The surface of the target that the binder covers is a compact patch of mixed character. A strand and a helix supply a greasy residue, a lysine and a serine, and the loops around them add a proline, acidic and basic side chains, and a second small nonpolar area. The target is the transcription elongation factor SPT4 from leotiomyceta, possibly one domain of it; Spt4 is known for working with Spt5 to support transcription by RNA polymerase. The binder is a nanobody, a single antibody domain that reaches its target mainly through three loops, CDR1, CDR2 and CDR3. Every structure and every outcome below is computed, not measured, so each effect on binding is a prediction.

Target sequence: MTTRSSRACLVCSVVLPQAKFVQSGCPNCEDFLEMRGSQDVVLDCTSEVFEGVMFLTTHAANDSWVAKWQRLQGYLPGLYAVKVNGILSEEYIAAAENAGVKYIPRDGSATTDDQ

Starting nanobody sequence: QVQLVESGGGSVQAGGSLRLSCAASGNTFSVRTYGWFRQAPGKEREGVAALIPDYDITYYADSVKGRFTVSLDNAKNTVYLQMNSLKPEDTALYYCAAARRYLSEERVKPENFDYWGQGTQVTVSA

Computed backbone of the complex, before any changes:
Amino acid sequence: MTTRSSRACLVCSVVLPQAKFVQSGCPNCEDFLEMRGSQDVVLDCTSEVFEGVMFLTTHAANDSWVAKWQRLQGYLPGLYAVKVNGILSEEYIAAAENAGVKYIPRDGSATTDDQ
Amino acid sequence: QVQLVESGGGSVQAGGSLRLSCAASGNTFSVRTYGWFRQAPGKEREGVAALIPDYDITYYADSVKGRFTVSLDNAKNTVYLQMNSLKPEDTALYYCAAARRYLSEERVKPENFDYWGQGTQVTVSA
């Protein structure tokens, strides 16, 4: 497994190798995306196209102004993308919303009023 | 269904060390977060340390940072809590716990853990 196969989750923007998503799932979204064990779900819910990588520490996850701006508050420590380009299908958007997670794209298209 | 059995508790003088063990058995592949909790007489059960093995994430209560270390031996499915520089206020019944979900630090609370051990007593005399 190499870093060239890294992907970013379309919902939470965590950056992991593809194999890690398949092996362990998404650390933040697994309850509703159910990536673990499914390469197809991983490919559908993550993107190879991302930019602006930053590291989120435990303290930054709860207190950082940057974490608030990037909508990362409460997520596990790790590596996150500022922007993730890709399309999350309505099936997965609905799964997130049924779990109480409002899907807001991380591709820079979000408006200032509802984000 | 995961079974957890703690051991390694005992009595020690202040400044001493103990290592607690928590042997996990059953469907341990389903465990995403391990936790150590403690309960002193007359107090509520509180989180001490937690470990998310898949992502090498550890959390520690402020009162034990720098003194306690949590770890996992994958080959033995055994979680350890190394407790150094022990203080009388560390006296408590210590519990091992496991959860089927990845838990953020703020969610390391008793209600979010699915499986519990019976506890092992740690007593630190002045």
């Amino acid at each position: 497994m190499t870093t060239r196969s890294s992907r970013a989750c379309l919902v939470c923007s965590v950056v992991l190798p593809q194999a890690k998503f398949v092996q362990s799932g998404c650390p933040n979204c697994e309850d509703f995306l159910e990536m673990r064990g499914s390469q197809d779900v991983v490919l559908d819910c993550t993107s190879e196209v991302f930019e602006g990588v930053m590291f989120l520490t435990t303290h930054a996850a709860n207190d950082s102004w940057v974490a608030k701006w990037q909508r990362l508050q409460g997520y596990l420590p790790g590596l996150y993308a500022v922007k993730v380009n890709g399309i999350l299908s309505e099936e997965y958007i609905a799964a997130a919303e049924n779990a109480g997670v409002k899907y807001i794209p991380r591709d820079g298209s979000a408006t200032t009023d509802d984000q | 269904q995961v079974q957890l059995v703690e051991s390694g508790g005992g009595s020690v003088q202040a400044g001493g060390s103990l290592r607690l063990s928590c042997a996990a058995s059953g469907n341990t592949f389903s465990v995403r977060t391990y936790g150590w909790f403690r309960q002193a007489p007359g107090k509520e059960r509180e989180g001490v340390a937690a470990l998310i093995p898949d992502y090498d994430i550890t959390y520690y209560a402020d009162s034990v940072k720098g003194r306690f270390t949590v770890s996992l031996d994958n080959a033995k499915n055994t979680v350890y809590l190394q407790m150094n520089s022990l203080k009388p206020e560390d006296t408590a019944l210590y519990y091992c716990a496991a959860a089927r979900r990845y838990l953020s630090e703020e969610r390391v609370k008793p209600e979010n853990f699915d499986y519990w051990g019976q506890g092992t007593q740690v007593t630190v005399s002045a």

Residues are numbered sequentially along each chain, not by an antibody numbering scheme. In the starting model, the binder's CDR2 sits at the center. Its Y55 lies against the target's L16, K20, S24 and P27, and its side chain hydrogen-bonds to the backbone of G25. Beside it, D54 bonds to K20 through its own backbone and to S24 through its side chain, while I52 and I57 cover the target's L76, I57 also reaching P77. From CDR3, R101 forms a salt bridge with the target's D31, Y102 meets S24 and P27, and E105 rests on T58. From CDR1, F29 and R32 lie against the target's R36, although R32 carries the same charge as that residue.

Step 1 makes three mutations: F29→W in CDR1, and Y102→Q and L103→I in CDR3. F29 lies against the target's R36. Y102 contacts P27 and hydrogen-bonds through its side chain to the backbone of S24, and L103 only grazes L76. Predicted binding is greatly reduced, and the starting design remains the best design so far. The model gives no reliable placement for the new side chains, so their contacts cannot be read. Glutamine is polar and lacks tyrosine's ring, which may suit P27 poorly, but the three mutations cannot be told apart.

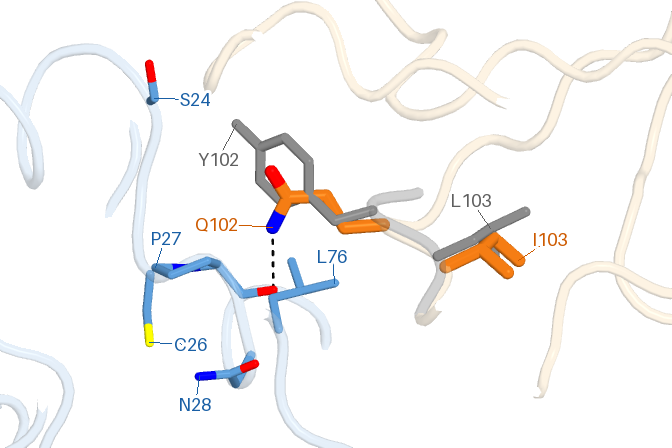
Y102→Q and L103→I in close-up, with the old side chains in gray, the new ones in orange and target residues including S24, P27 and L76 in blue. These views use one predicted model apiece and draw its polar contacts as dashes; only those that persist from model to model count as bonds in the text.

Step 2 combines Y55→H in CDR2 with R101→G and L103→K in CDR3. Y55 covers L16, K20, S24 and P27 and bonds to the backbone of G25; R101 pairs with the oppositely charged D31; L103 has slight contact with L76. This variant ranks far lower, so the best design so far is kept. Its interface is too uncertain to assign new contacts. One likely contribution is the loss of the salt bridge, since glycine has no side chain to offer D31, but the share of each mutation is unknown.

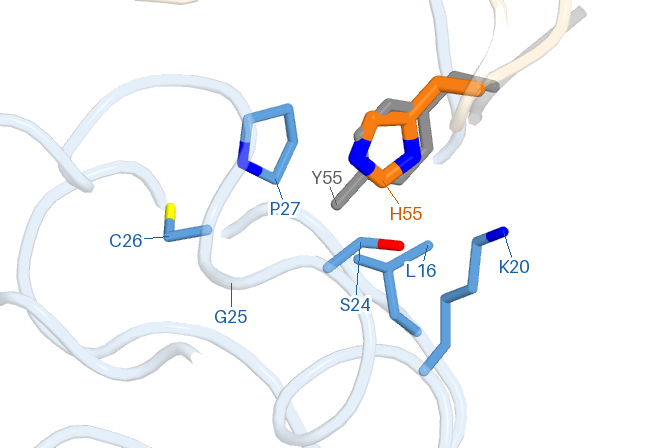
Y55→H in close-up, with target residues including L16, K20, S24, G25 and P27.

Step 3 tests a single mutation, R101→N. The arginine lies along the target's D31 and forms a salt bridge with it. The asparagine variant is predicted to bind more weakly, and R101 stays. N101 keeps only a marginal contact with D31. Asparagine is shorter and uncharged, so it cannot replace the salt bridge, which probably accounts for the loss.

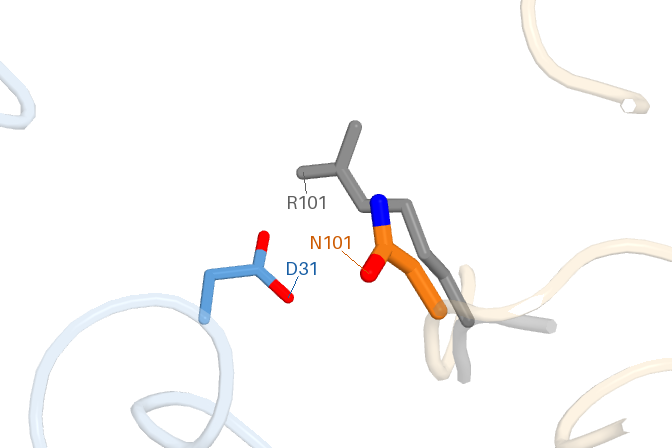
R101→N in close-up, with the target's D31.

Step 4 pairs Y59→W in CDR2 with Y102→V in CDR3. Y59 has light contact with the target's T58, L76 and P77, while Y102 touches P27 and bonds to the backbone of S24. Predicted binding is reduced, and both tyrosines are retained. Neither new side chain is placed with confidence. Valine cannot make a side-chain hydrogen bond to S24, a plausible part of the cost, though W59 may matter as well.

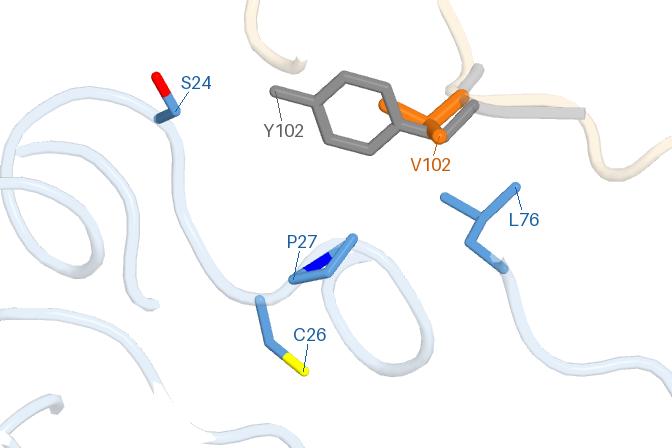
Y102→V in close-up, with target residues including S24, P27 and L76.

Step 5 introduces D54→V, R101→A and E105→T. D54 holds K20 through its backbone and S24 through its side chain, R101 pairs with D31, and E105 rests on T58. The triple variant is predicted to bind much more weakly and is set aside. No dependable contacts emerge for the replacements. Valine and alanine bring neither charge nor hydrogen-bonding groups in their side chains, so the polar links to S24 and D31 are probably missed; the role of T105 is unclear.

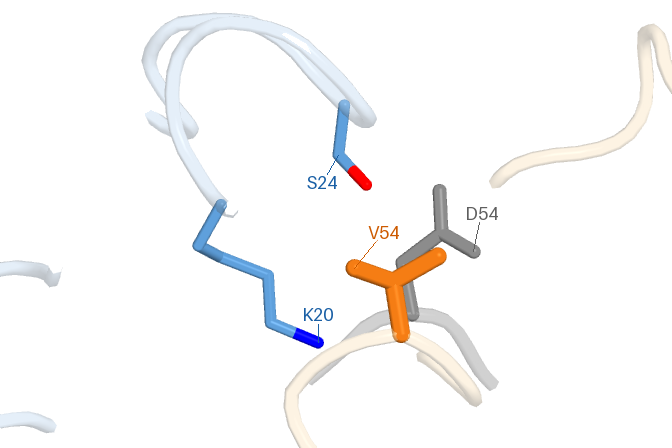
D54→V in close-up, with the target's K20 and S24.

Step 6 changes I57→D and Y59→W in CDR2 and S104→R in CDR3. I57 covers the target's L76 and P77, Y59 lies loosely near the same two residues and T58, and S104 just reaches G74 and L76. The variant ranks far lower, leaving the best design so far unchanged. The modelled complex is not clear enough to show where the new side chains settle. A charged aspartate is an unlikely partner for the nonpolar L76 and P77, but D57 arrives with two other mutations and cannot be blamed alone.

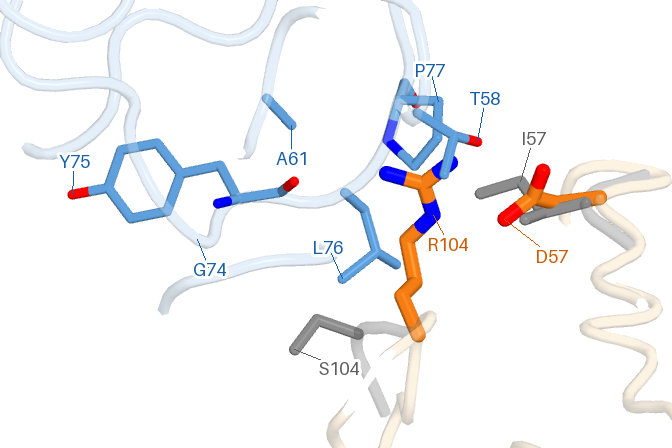
S104→R and I57→D in close-up, with the variant laid onto the earlier design's pose and target residues including G74, L76 and P77.

Step 7 brings together R32→E in CDR1, I57→L in CDR2 and Y102→F in CDR3. R32 lies against R36 despite their matching charges, I57 covers L76 and P77, and Y102 contacts P27 and the backbone of S24. Predicted binding falls sharply, so all three original residues remain. Contacts for the new residues cannot be stated with any assurance. The size of the drop is hard to explain: glutamate should attract R36, leucine is still greasy, and phenylalanine keeps the ring while losing the hydroxyl.

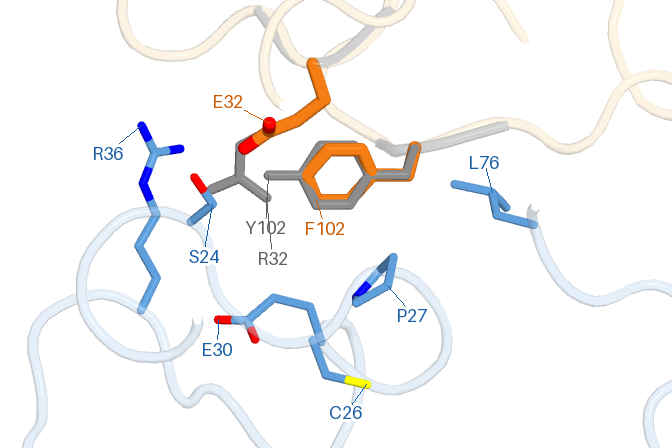
Y102→F and R32→E in close-up, with the variant laid onto the earlier design's pose and target residues including S24, P27 and R36.

Step 8 is the single mutation E105→Q in CDR3. The glutamate rests on the target's T58. Predicted binding is essentially unchanged, and E105 is kept. Q105 touches T58 as before. The two side chains are nearly the same size, so the negative charge is probably not important here.

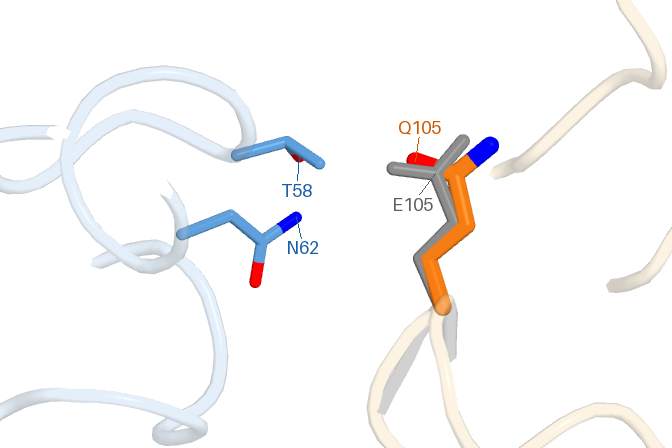
E105→Q in close-up, with the target's T58 and N62.

Step 9 replaces one CDR1 residue, F29→S. The phenylalanine lies against the target's R36. The variant ranks about level with the best design so far, which is not replaced. S29 makes only faint contact with R36. Since a small polar residue does about as well as a large aromatic one, the ring at this position probably adds little.

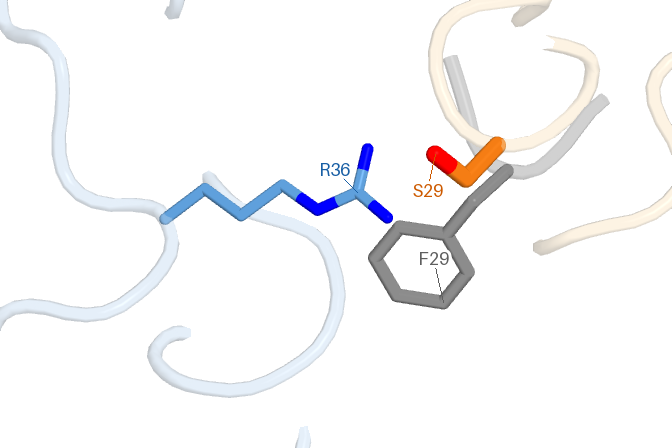
F29→S in close-up, with the target's R36.

Step 10 returns to the same position with F29→Y and adds E106→S and V108→T in CDR3. F29 contacts R36, E106 has slight contact with the target's N62 and G74, and V108 has no steady contact with the target. There is no meaningful change in predicted binding, and the mutations are not carried forward. Y29 touches R36 lightly, S106 keeps a slight contact with N62, T108 remains without a partner, and the unchanged E105 gains a hydrogen bond to N62. These positions probably lie at the tolerant margin of the interface, although small opposing effects could be hidden.

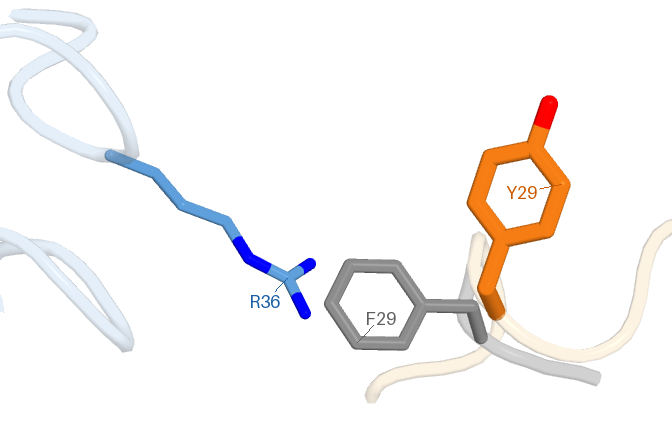
F29→Y in close-up, with the target's R36.

Step 11 isolates Y59→V in CDR2. The tyrosine has light contact with T58, L76 and P77. Despite that modest role, the valine variant is predicted to bind more weakly, and Y59 stays. The position of V59 is not well determined. Valine is much smaller than tyrosine and probably covers less of this area.

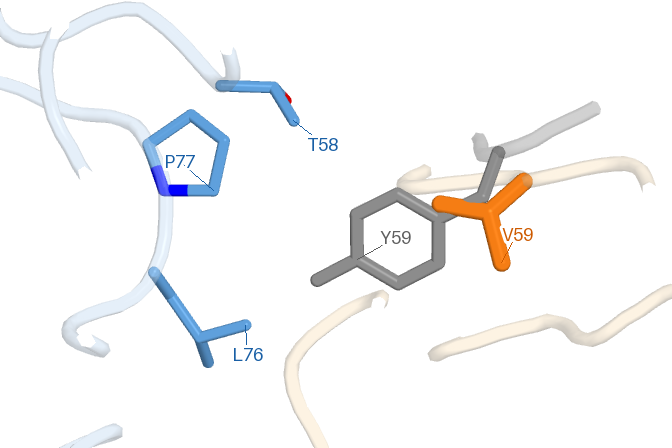
Y59→V in close-up, with the target's T58, L76 and P77.

Step 12 joins Y55→W in CDR2 to E105→S in CDR3. Y55 spans L16, K20, S24 and P27 and bonds to the backbone of G25, while E105 rests on T58. The pair ranks lower, and neither mutation is kept. The new contacts are unresolved. Tryptophan is aromatic but bulkier than tyrosine, so it may fit less well in this central spot; the shorter S105 could also contribute.

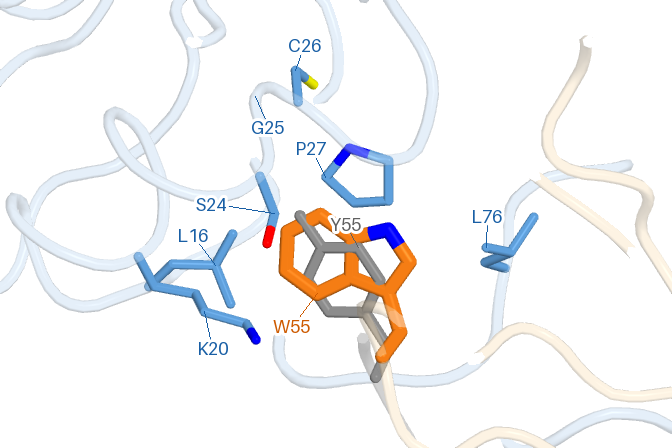
Y55→W in close-up, with target residues including L16, K20, S24, G25 and P27.

Step 13 combines R32→W in CDR1 with Y55→S in CDR2. R32 lies beside the target's R36, and Y55 holds the central patch from L16 to P27. Predicted binding is strongly reduced, and the best design so far stands. The model is again too unsure to assign contacts to either new residue. Serine is far smaller than tyrosine and has no ring, so much of the central coverage is probably lost, but the effect of W32 is not separated from it.

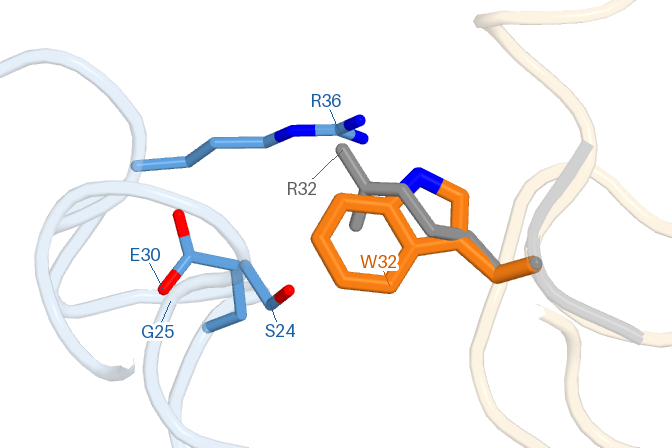
R32→W in close-up, with the variant laid onto the earlier design's pose and the target's S24, G25, E30 and R36.

Step 14 makes Y55→F in CDR2 and S104→N in CDR3. Y55 covers L16, K20, S24 and P27 and bonds to the backbone of G25; S104 only brushes G74 and L76. Predicted binding is improved, and the double mutant becomes the best design so far. F55 still covers the same four residues but gives up the bond to G25. N104 lies against G74 and hydrogen-bonds through its side chain to that residue's backbone, and E106 now contacts N62. Asparagine's larger polar side chain probably helps it engage G74, but the gain belongs to the pair.

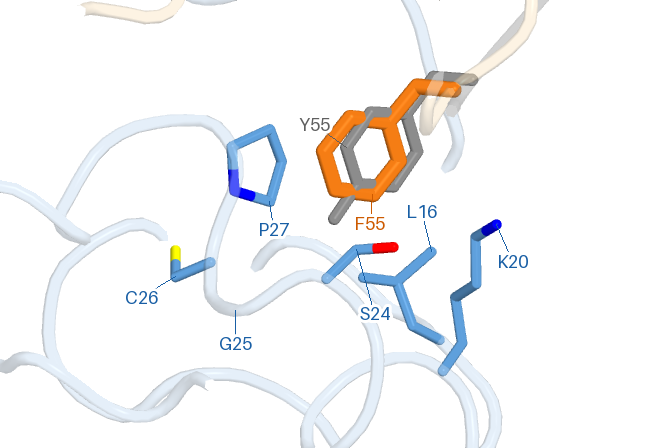
Y55→F in close-up, with target residues including L16, K20, S24, G25 and P27.

Step 15 starts from that double mutant and changes one residue, Y102→M in CDR3. In this background, Y102 contacts the target's P27 and E30 and hydrogen-bonds to the backbone of S24. The methionine variant is predicted to bind more tightly and becomes the best design so far. M102 keeps P27 and loses the tyrosine's other contacts. Elsewhere, F29 lies against R36, and R32 now makes a side-chain hydrogen bond to the backbone of S24. Methionine is flexible and nonpolar, which probably suits P27, and the new bond from R32 may offset the one lost.

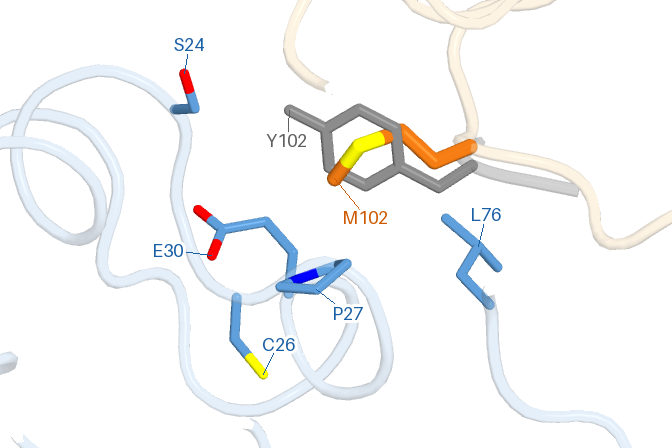
Y102→M in close-up, with target residues including S24, P27 and E30.

Step 16 sets I52→V beside two reversals, F55→Y and N104→S. I52 covers the target's L76, F55 covers L16, K20, S24 and P27, and N104 contacts G74 and bonds to its backbone. The variant ranks lower, so I52, F55 and N104 remain. V52 still reaches L76, Y55 regains its bond to the backbone of G25, S104 keeps a bond to the backbone of G74, and Y59 now touches P77. These contacts do not explain the loss. At most, they suggest that the extra bond to G25 is not enough to make up for the other changes.

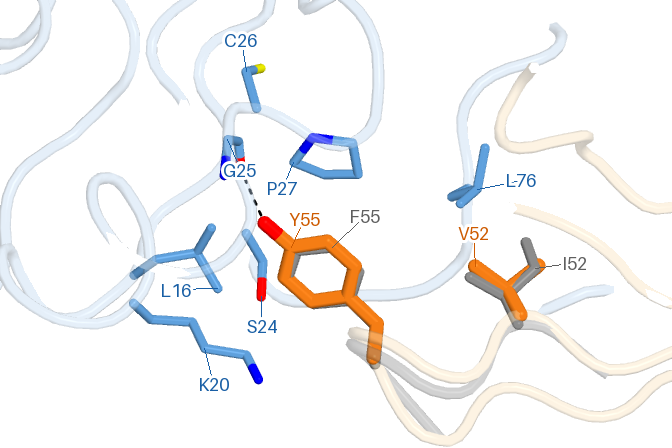
F55→Y and I52→V in close-up, with target residues including L16, K20, S24, G25, P27 and L76.

Step 17 brings Y59→L in CDR2 together with E105→Q and R107→Q in CDR3. In the best design so far, Y59 and E105 both contact T58, while R107 has no steady contact with the target. Predicted binding is improved, and all three mutations are carried forward. L59 now lies against L76, Q105 has no lasting contact, and Q107 is likewise unengaged. M102 also reaches E30, and N104 reaches L76. In exchange, F29 loses a backbone hydrogen bond to R36, and D54 loses a salt bridge with the same residue. The match between nonpolar L59 and L76 is a plausible source of the gain, though the three mutations are not separated.

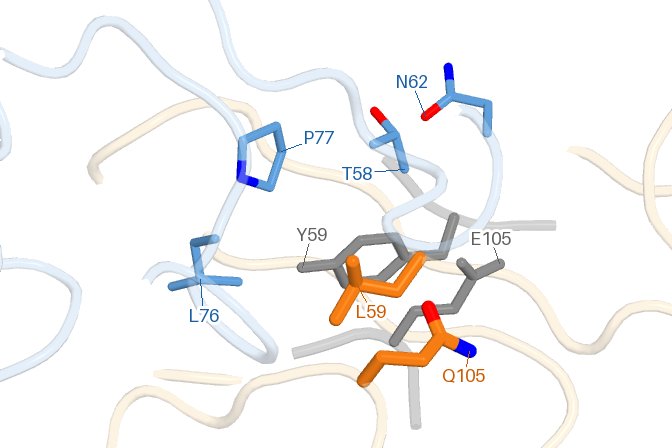
Y59→L and E105→Q in close-up, with the target's T58, N62, L76 and P77.

Step 18 reverses two earlier changes, F55→Y and M102→Y. F55 covers L16, K20, S24 and P27; M102 contacts P27 and E30. The variant is predicted to bind more weakly, and the best design so far is unchanged. Y55 recovers its bond to the backbone of G25, and Y102 bonds to the backbone of S24 while touching C26, P27 and E30. However, R32 loses its own bond to the backbone of S24. More contacts by the tyrosines do not bring a better prediction, perhaps because their polar hydroxyls suit this surface less well than fully nonpolar side chains.

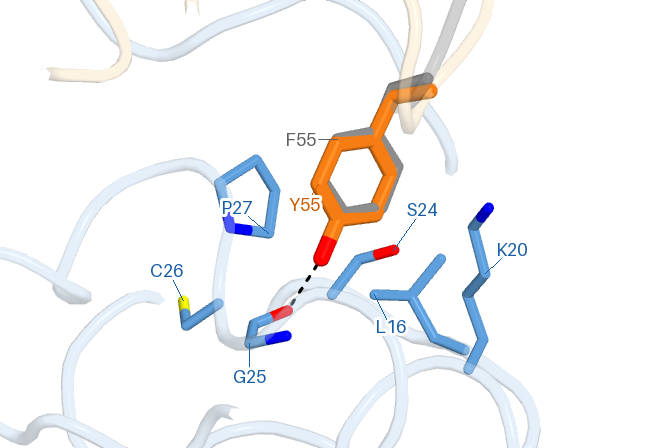
F55→Y in close-up, with target residues including L16, K20, S24, G25 and P27.

The overall best is the design from step 17, which differs from the starting nanobody by Y55→F, Y59→L, Y102→M, S104→N, E105→Q and R107→Q. It is predicted to bind far more tightly than the start.

Final nanobody sequence: QVQLVESGGGSVQAGGSLRLSCAASGNTFSVRTYGWFRQAPGKEREGVAALIPDFDITLYADSVKGRFTVSLDNAKNTVYLQMNSLKPEDTALYYCAAARRMLNQEQVKPENFDYWGQGTQVTVSA

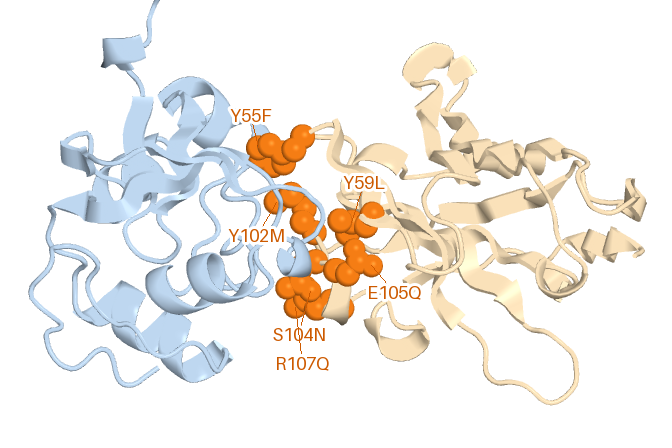
The whole final complex, with the target in pale blue, the binder in pale orange and the side chains that differ from the start as orange spheres.

For this target, the predictions favor a flat, nonpolar aromatic at binder position 55, against L16, K20, S24 and P27. Phenylalanine appears in the best designs, while histidine, tryptophan, serine and a return to tyrosine all accompany losses, though never alone. Position 102 favors methionine over P27 and E30, and its advantage over tyrosine is seen in a single mutation. Glutamine, valine and phenylalanine there appear only in weaker combinations.

Position 101 calls for arginine, to pair with D31: asparagine alone lowers the prediction, and glycine and alanine occur in poor combinations. D54, which holds K20 through its backbone and lies against S24, is best left alone on present evidence, as its one replacement, valine, falls in a much weaker triple. R32 also merits keeping. Its side chain reaches the backbone of S24 in the final model, and glutamate and tryptophan both appear in much weaker combinations, even though R36 nearby has the same charge.

Around L76 and P77, the binder wants greasy side chains. I52 and I57 supply them, and L59 adds another against L76. Valine at 59 is worse on its own, and tryptophan there appears only in losing combinations, so size and shape seem to matter as well as greasiness. N104 suits the neighboring G74, with a bond to its backbone and contact with L76, but its benefit is never isolated.

The edge is more forgiving. Position 29 tolerates serine, and position 105 tolerates glutamine, with little predicted change. What the predictions advise against is giving up the charge that meets D31, placing a charge against L76 and P77, or adding a hydrogen bond at the center for its own sake. The first warning rests on a single mutation; the other two come from combinations and deserve more caution.